Q: The target is an anti-sigma factor antagonist from Bacillota: MEINAKSADRKLLLELSGEIDHHGARDALRELELAVDAALPARLVLDMTGVTFMDSSGIALILRAQQRMQLLDGSVLVCNVPPQARRVLDAAGVGRLVTIR

The starting antibody Fv, with its heavy (H:) and light (L:) chains each numbered sequentially, is: VH: QVQLVQSGAEVKKPGASVKVSCKASGYTFTDYIINWMRQAPGQGLEWMGWILPDVDKTTYADKFQGRVTFTLDTSISTAYMELSRLRSDDTAVYYCARIPLYPSIVNAFDIWGQGTLVTVSS VL: DVVMTQSPLSLPVTLGQPASISCRSSQSLDTSPDTSALHWYLQKPGQSPQLLIYEGSNRFSGVPDRFSGSGSGTDFTLKISRVEAEDVGVYYCMQDLLNPYTFGQGTKLEIK

A: The structures and binding effects described here, however plausible, are computed rather than measured.

Q: Does threonine in place of H:Leu101 give the target a stronger partner than the starting design?

A: No, the prediction is an equivalent one. The leucine, in CDR-H3, rests against target Leu77, while the smaller, more polar threonine only grazes target Leu77, Thr99 and Arg101. That hydrophobic contact seems to contribute little, and the starting design remains the current lead.

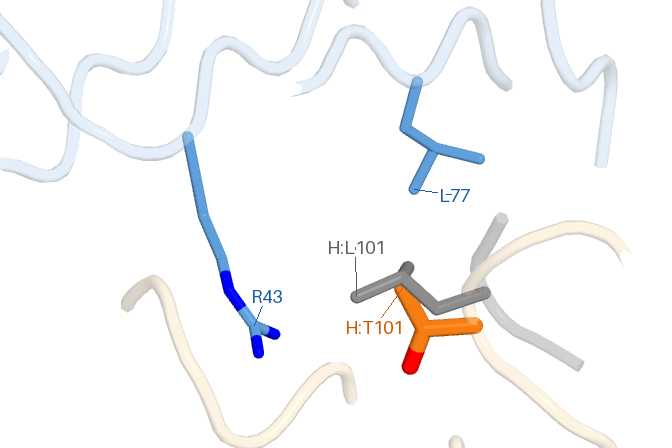
Threonine in place of H:Leu101 near target Arg43 and Leu77, with the old side chain gray, the new one orange and target residues blue. The close-ups each come from a single predicted structure, whose polar contacts are dashed; the description keeps to bonds found in a majority of the models.

Q: How does glutamate in place of H:Pro53 affect affinity for the target?

A: It has no discernible effect on predicted affinity. The CDR-H2 proline makes no lasting contact with the target, whereas glutamate forms salt bridges with target Lys11 and Arg43. Their attraction may only just repay the cost of drawing charged groups away from water. Proline stays.

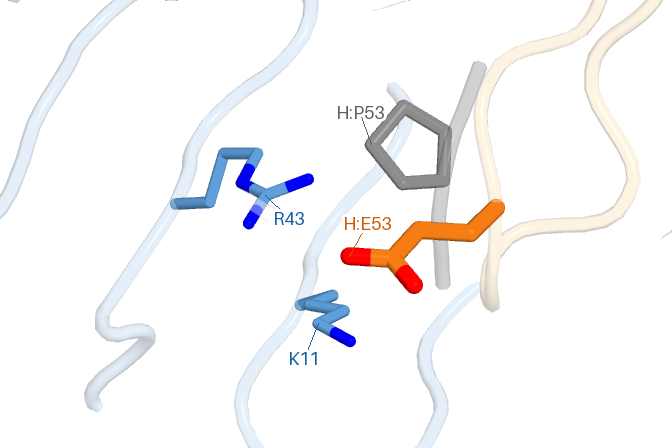
Glutamate in place of H:Pro53, with target Lys11 and Arg43.

Q: Relative to the current lead, would aspartate in place of H:Asn107 be expected to raise or lower binding?

A: Neither; predicted binding is about the same. The asparagine, in CDR-H3, brushes target Arg101, and the similarly sized aspartate turns that into a salt bridge. Again, pairing opposite charges brings no evident advantage, so the mutation is set aside.

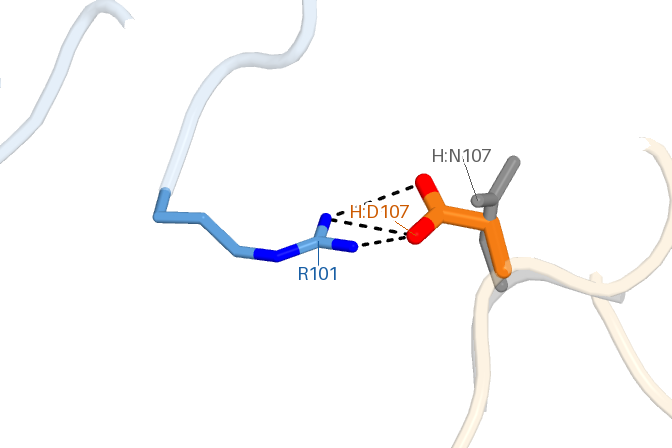
Aspartate in place of H:Asn107, beside target Arg101.

Q: Does isoleucine in place of H:Leu52, together with valine in place of L:Thr31, improve binding?

A: No, it makes predicted binding far worse. In the current lead, H:Leu52 lies against the hydrophobic strand residues Val45 and Leu77 of the target, and L:Thr31 meets target Asp90 on a helix. The mutant cannot be placed reliably on the target, so there are no new contacts to explain the drop. Neither mutation can be blamed individually, and the pair is dropped.

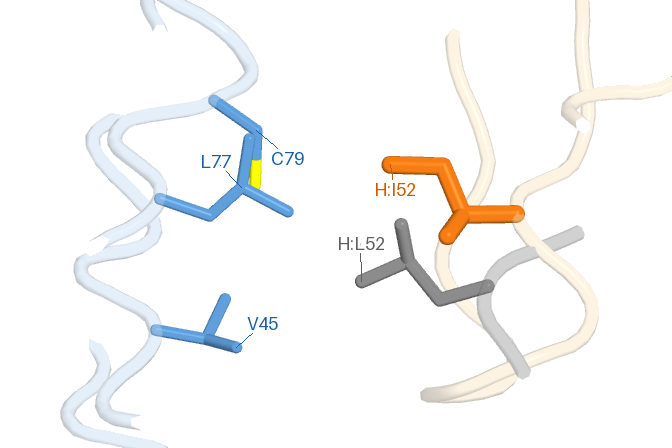
Isoleucine in place of H:Leu52, with target Val45, Leu77 and Cys79.

Q: Does glutamate in place of H:Ile33 make the antibody a stronger partner than the current lead?

A: No, a weaker one is predicted. The CDR-H1 isoleucine sits against target Arg101. Glutamate keeps that contact and adds a salt bridge, yet fares worse. Arginine has a hydrocarbon stem as well as a charged tip, and one inference is that this spot suits a nonpolar neighbour better than a partly buried charge. Isoleucine stays.

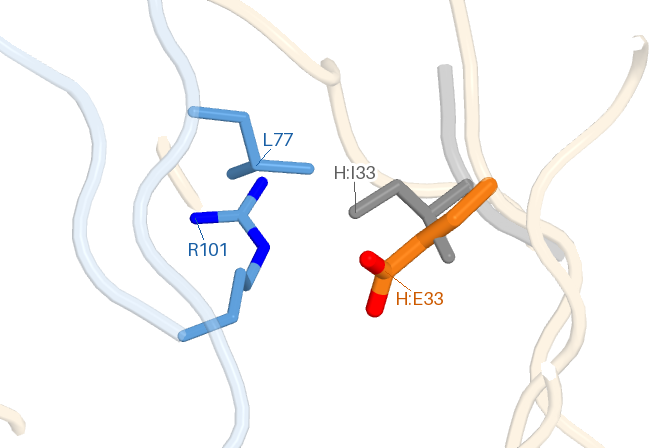
Glutamate in place of H:Ile33, with target Leu77 and Arg101.

Q: What is the effect on affinity of tyrosine in place of L:Leu97?

A: Predicted affinity increases. The leucine, in CDR-L3, leans on target Arg86 and has a backbone hydrogen bond to it. Tyrosine preserves both interactions and also reaches target Arg87 and Asp90, lying against them and hydrogen bonding to each. A long ring tipped with a hydroxyl plausibly suits this charged helix, at least with the rest of the antibody as it stands. This mutant becomes the current lead.

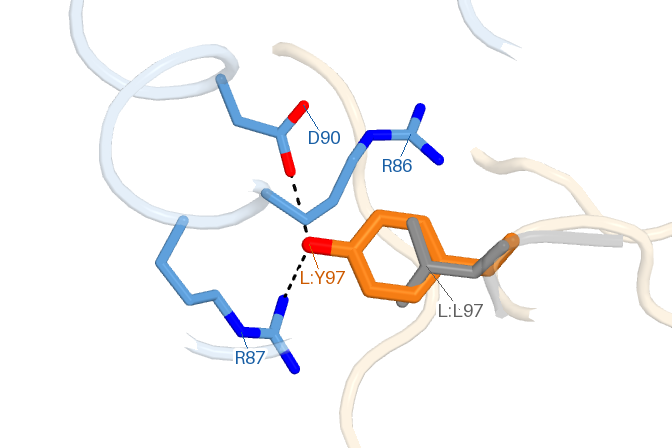
Tyrosine in place of L:Leu97, with target Arg86, Arg87 and Asp90.

Q: Would glutamine in place of H:Pro103 be expected to raise or lower binding relative to the current lead?

A: Raise it, most likely, and by a large predicted margin. The CDR-H3 proline rests on target Val98. Glutamine settles against target Thr99, a strand residue, and makes a backbone hydrogen bond to it. Nearby, H:Tyr102 gains contact with target Leu77, and H:Asn107 now touches and hydrogen bonds to target Arg101, although H:Leu101 loses its backbone hydrogen bond to target Thr99.

Proline restricts the backbone and has no amide hydrogen to donate, so replacing it may let the whole loop fit the strand better. The mutation is carried forward.

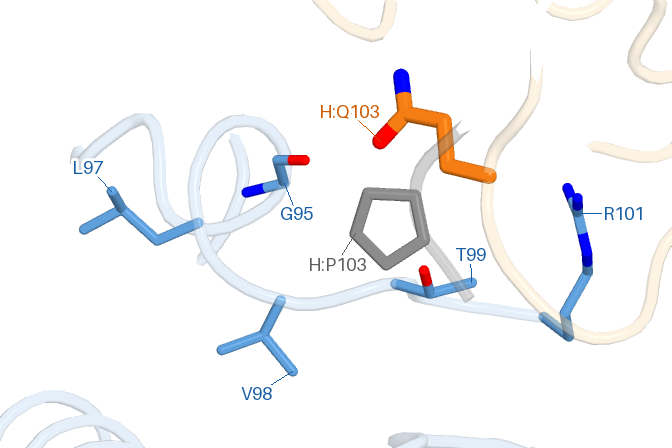
Glutamine in place of H:Pro103, with target Gly95, Leu97, Val98, Thr99 and Arg101.

Q: Does isoleucine in place of H:Leu52, combined with alanine in place of H:Leu101, improve binding?

A: Yes, predicted binding improves. H:Leu52 contacts target Val45 and Leu77, whereas isoleucine lies against target Leu77 and Cys79. H:Leu101 only skims target Arg43, Leu77, Thr99 and Arg101, and alanine stays lightly in touch with Leu77 and Thr99.

Elsewhere, H:Trp50 moves from target Cys79 and Asn80 to Arg101, H:Asp54 gains a salt bridge with target Lys11, and H:Tyr102 meets target Arg43, while H:Gln103 sits less snugly against target Thr99. The heavy-chain loops appear to resettle, but neither mutation can take the credit alone. Both enter the current lead. Since H:Ile52 also belongs to the earlier, much poorer pair, its effect may depend on its surroundings.

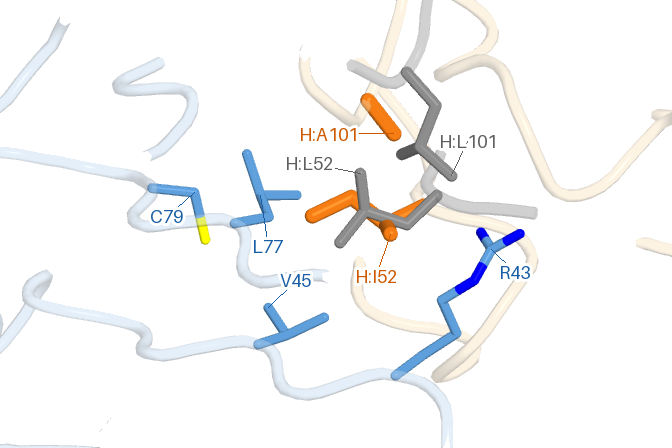
Isoleucine in place of H:Leu52 and alanine in place of H:Leu101, with target Arg43, Val45, Leu77 and Cys79.

Q: Does glutamine in place of L:Leu98 give the target a stronger partner than the current lead?

A: No, the two are computed to be about equivalent. Leucine lies against target Pro83 and Arg86, while glutamine scarcely reaches Pro83. Hydrogen bonds from L:Gln27 to target Arg87 and from L:Asn99 to target Asn80 also disappear. The contacts do not explain why these losses cost so little. Leucine is retained.

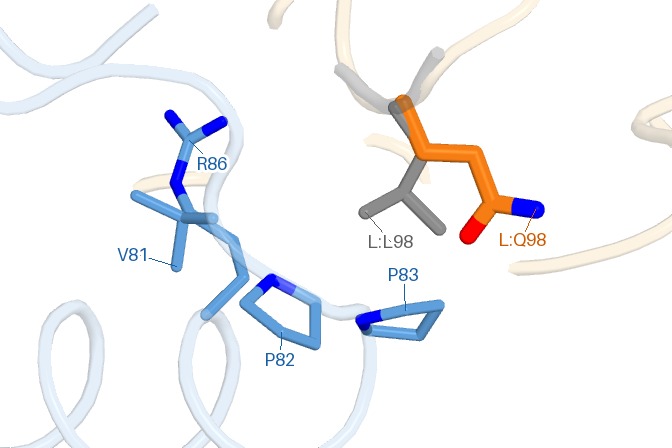
Glutamine in place of L:Leu98, with target Val81, Pro82, Pro83 and Arg86.

Q: What happens to affinity with histidine in place of H:Asp31 and alanine in place of H:Tyr102?

A: Predicted affinity decreases. The aspartate forms a salt bridge with target Arg43, whereas histidine finds no consistent partner. The tyrosine spreads over target Arg43, Ser75, Val76 and Leu77, and alanine keeps only the backbone hydrogen bond to target Thr99.

Other contacts appear: H:Trp50 with target Cys79, H:Asn107 with target Arg101, and a hydrogen bond from H:Gln103 to the backbone of target Thr99. They apparently fail to compensate. The cause could be the lost ring, the lost charge or both, and neither mutation is kept.

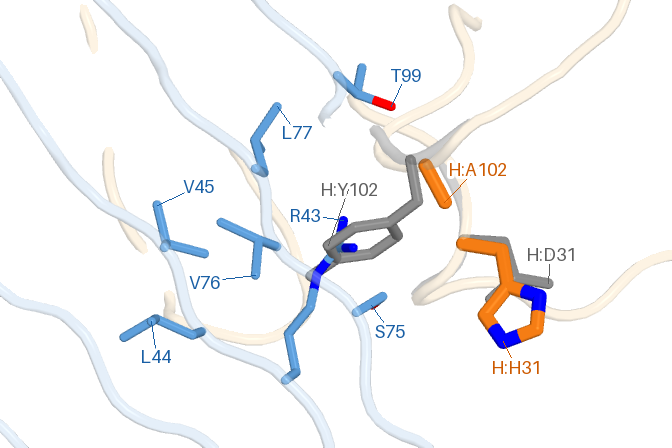
Histidine in place of H:Asp31 and alanine in place of H:Tyr102, with target residues including Arg43, Ser75, Val76, Leu77 and Thr99.

Q: Compared with the current lead, should glutamate in place of H:Asp31 raise or lower binding?

A: Neither; binding is expected to stay much the same. Glutamate keeps the negative charge on a longer side chain, but the salt bridge with target Arg43 fades to a glancing contact. That suggests this bridge is dispensable and hints that the tyrosine matters more in the preceding pair, though the charge here could still count. Aspartate stays.

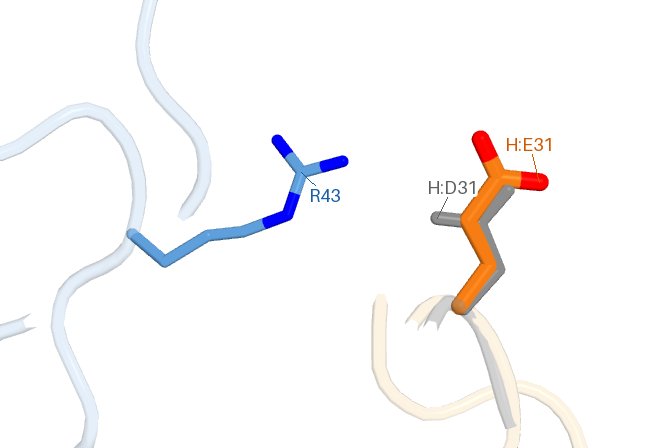
Glutamate in place of H:Asp31, beside target Arg43.

Q: Does leucine in place of L:Tyr97, restoring the starting residue, improve binding?

A: No, it is predicted to be roughly neutral. Leucine keeps the contact and backbone hydrogen bond with target Arg86 but gives up tyrosine's interactions with target Arg87 and Asp90. L:Gln27 and L:Ser28 lose their hydrogen bonds to target Arg87, and L:Leu98 draws away from target Arg86, while L:Thr31 comes against target Asp90.

Tyrosine's earlier advantage therefore does not show in this setting. Perhaps the altered heavy chain makes the complex less reliant on it, but the contacts do not settle that. The current lead keeps tyrosine.

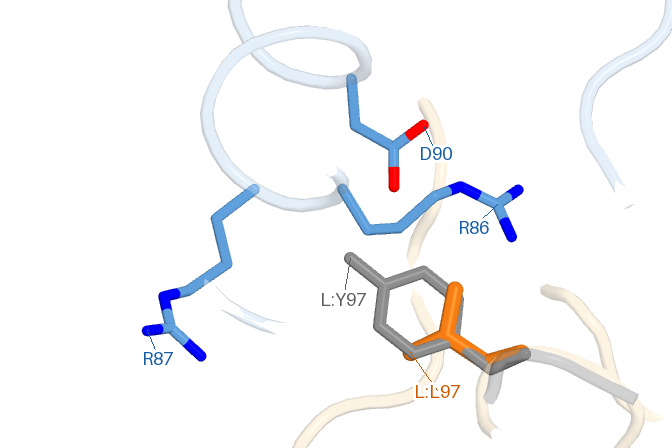
Leucine in place of L:Tyr97, with target Arg86, Arg87 and Asp90.

Q: Does valine in place of L:Thr31, on its own, make a stronger partner for the target?

A: No, an equivalent one, as modelled. Valine has threonine's branched shape with a methyl instead of the hydroxyl, and both residues only brush target Arg86 and Asp90. The mutation is tolerated here but not adopted, and the large drop when it accompanies H:Ile52 in the starting design remains unexplained.

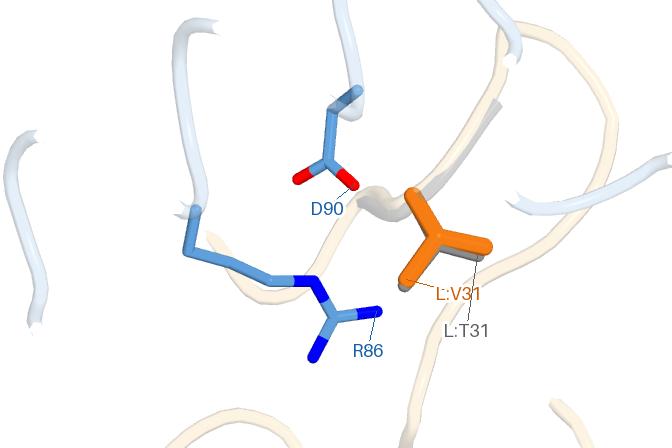
Valine in place of L:Thr31, with target Arg86 and Asp90.

Q: How does affinity respond to phenylalanine in place of L:Tyr97?

A: There is no discernible change in computed affinity. Phenylalanine keeps the contact and backbone hydrogen bond with target Arg86 but, lacking the hydroxyl, no longer engages target Arg87 and Asp90. L:Thr31 again closes in on target Asp90. As with leucine, the implication is that tyrosine's side-chain hydrogen bonds are optional in the current lead, which is left as it is.

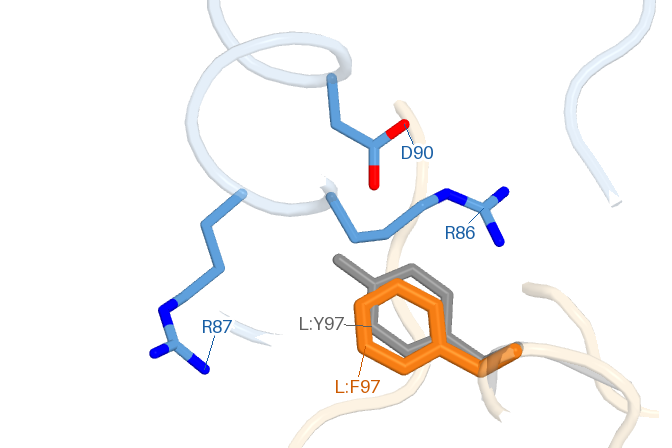
Phenylalanine in place of L:Tyr97, with target Arg86, Arg87 and Asp90.

Q: Would asparagine in place of L:Asp30 be expected to raise or lower binding against the current lead?

A: Neither; the prediction is essentially unchanged. Both side chains make only slight contact with target Arg87 and Asp90, so the charge at this CDR-L1 position probably matters little. Aspartate is retained.

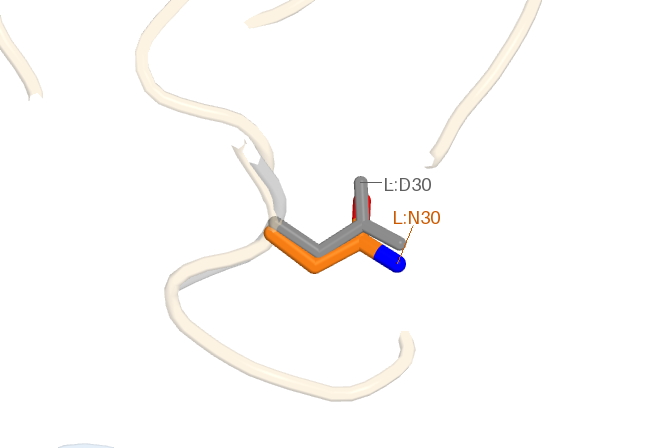
Asparagine in place of L:Asp30, with no target residue close enough to be drawn.

Q: Which design ranks best overall?

A: It combines H:Ile52, H:Ala101, H:Gln103 and L:Tyr97. It is predicted to bind far better than the starting design, and its interface is modelled with confidence. Its sequence is: VH: QVQLVQSGAEVKKPGASVKVSCKASGYTFTDYIINWMRQAPGQGLEWMGWIIPDVDKTTYADKFQGRVTFTLDTSISTAYMELSRLRSDDTAVYYCARIPAYQSIVNAFDIWGQGTLVTVSS VL: DVVMTQSPLSLPVTLGQPASISCRSSQSLDTSPDTSALHWYLQKPGQSPQLLIYEGSNRFSGVPDRFSGSGSGTDFTLKISRVEAEDVGVYYCMQDYLNPYTFGQGTKLEIK

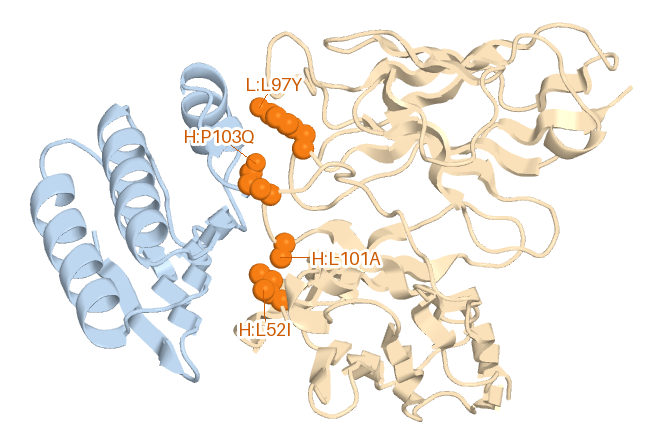
The whole final complex, with the target pale blue, the antibody pale orange and the side chains that differ from the start as orange spheres.

Q: What does this target want from a binder?

A: The predictions favor a CDR-H3 that fits closely along the target strand containing Thr99 and Arg101. Glutamine in place of H:Pro103 is the one single mutation with a large predicted gain. In the best design it hydrogen bonds to target Thr99 and to the backbone of target Gly95 and Val98. Beside it, the aromatic H:Tyr102 covers target Arg43 and Ser75 through Leu77, while a side chain as small as H:Ala101 suffices.

They also favor nonpolar side chains over the target's strands: H:Ile52 at target Leu77 and Cys79, H:Val55 at target Leu13 and Val45, and H:Ile33, H:Trp50 and H:Ile99 around target Arg101. Alongside these, H:Asp54 pairs with target Lys11 and Arg43, and H:Lys57 with target Glu15 and Asp47, though no mutant replaces either residue. At the helix bearing target Arg86, L:Tyr97 makes the broadest contact, but leucine or phenylalanine does about as well once the heavy-chain mutations are present.

The predictions argue against keeping H:Pro103, putting glutamate in place of H:Ile33, or removing the H:Tyr102 ring together with the H:Asp31 charge. They give no reason to add acidic residues merely to pair with the target's lysine and arginines, since those new salt bridges leave predicted binding unchanged or worse.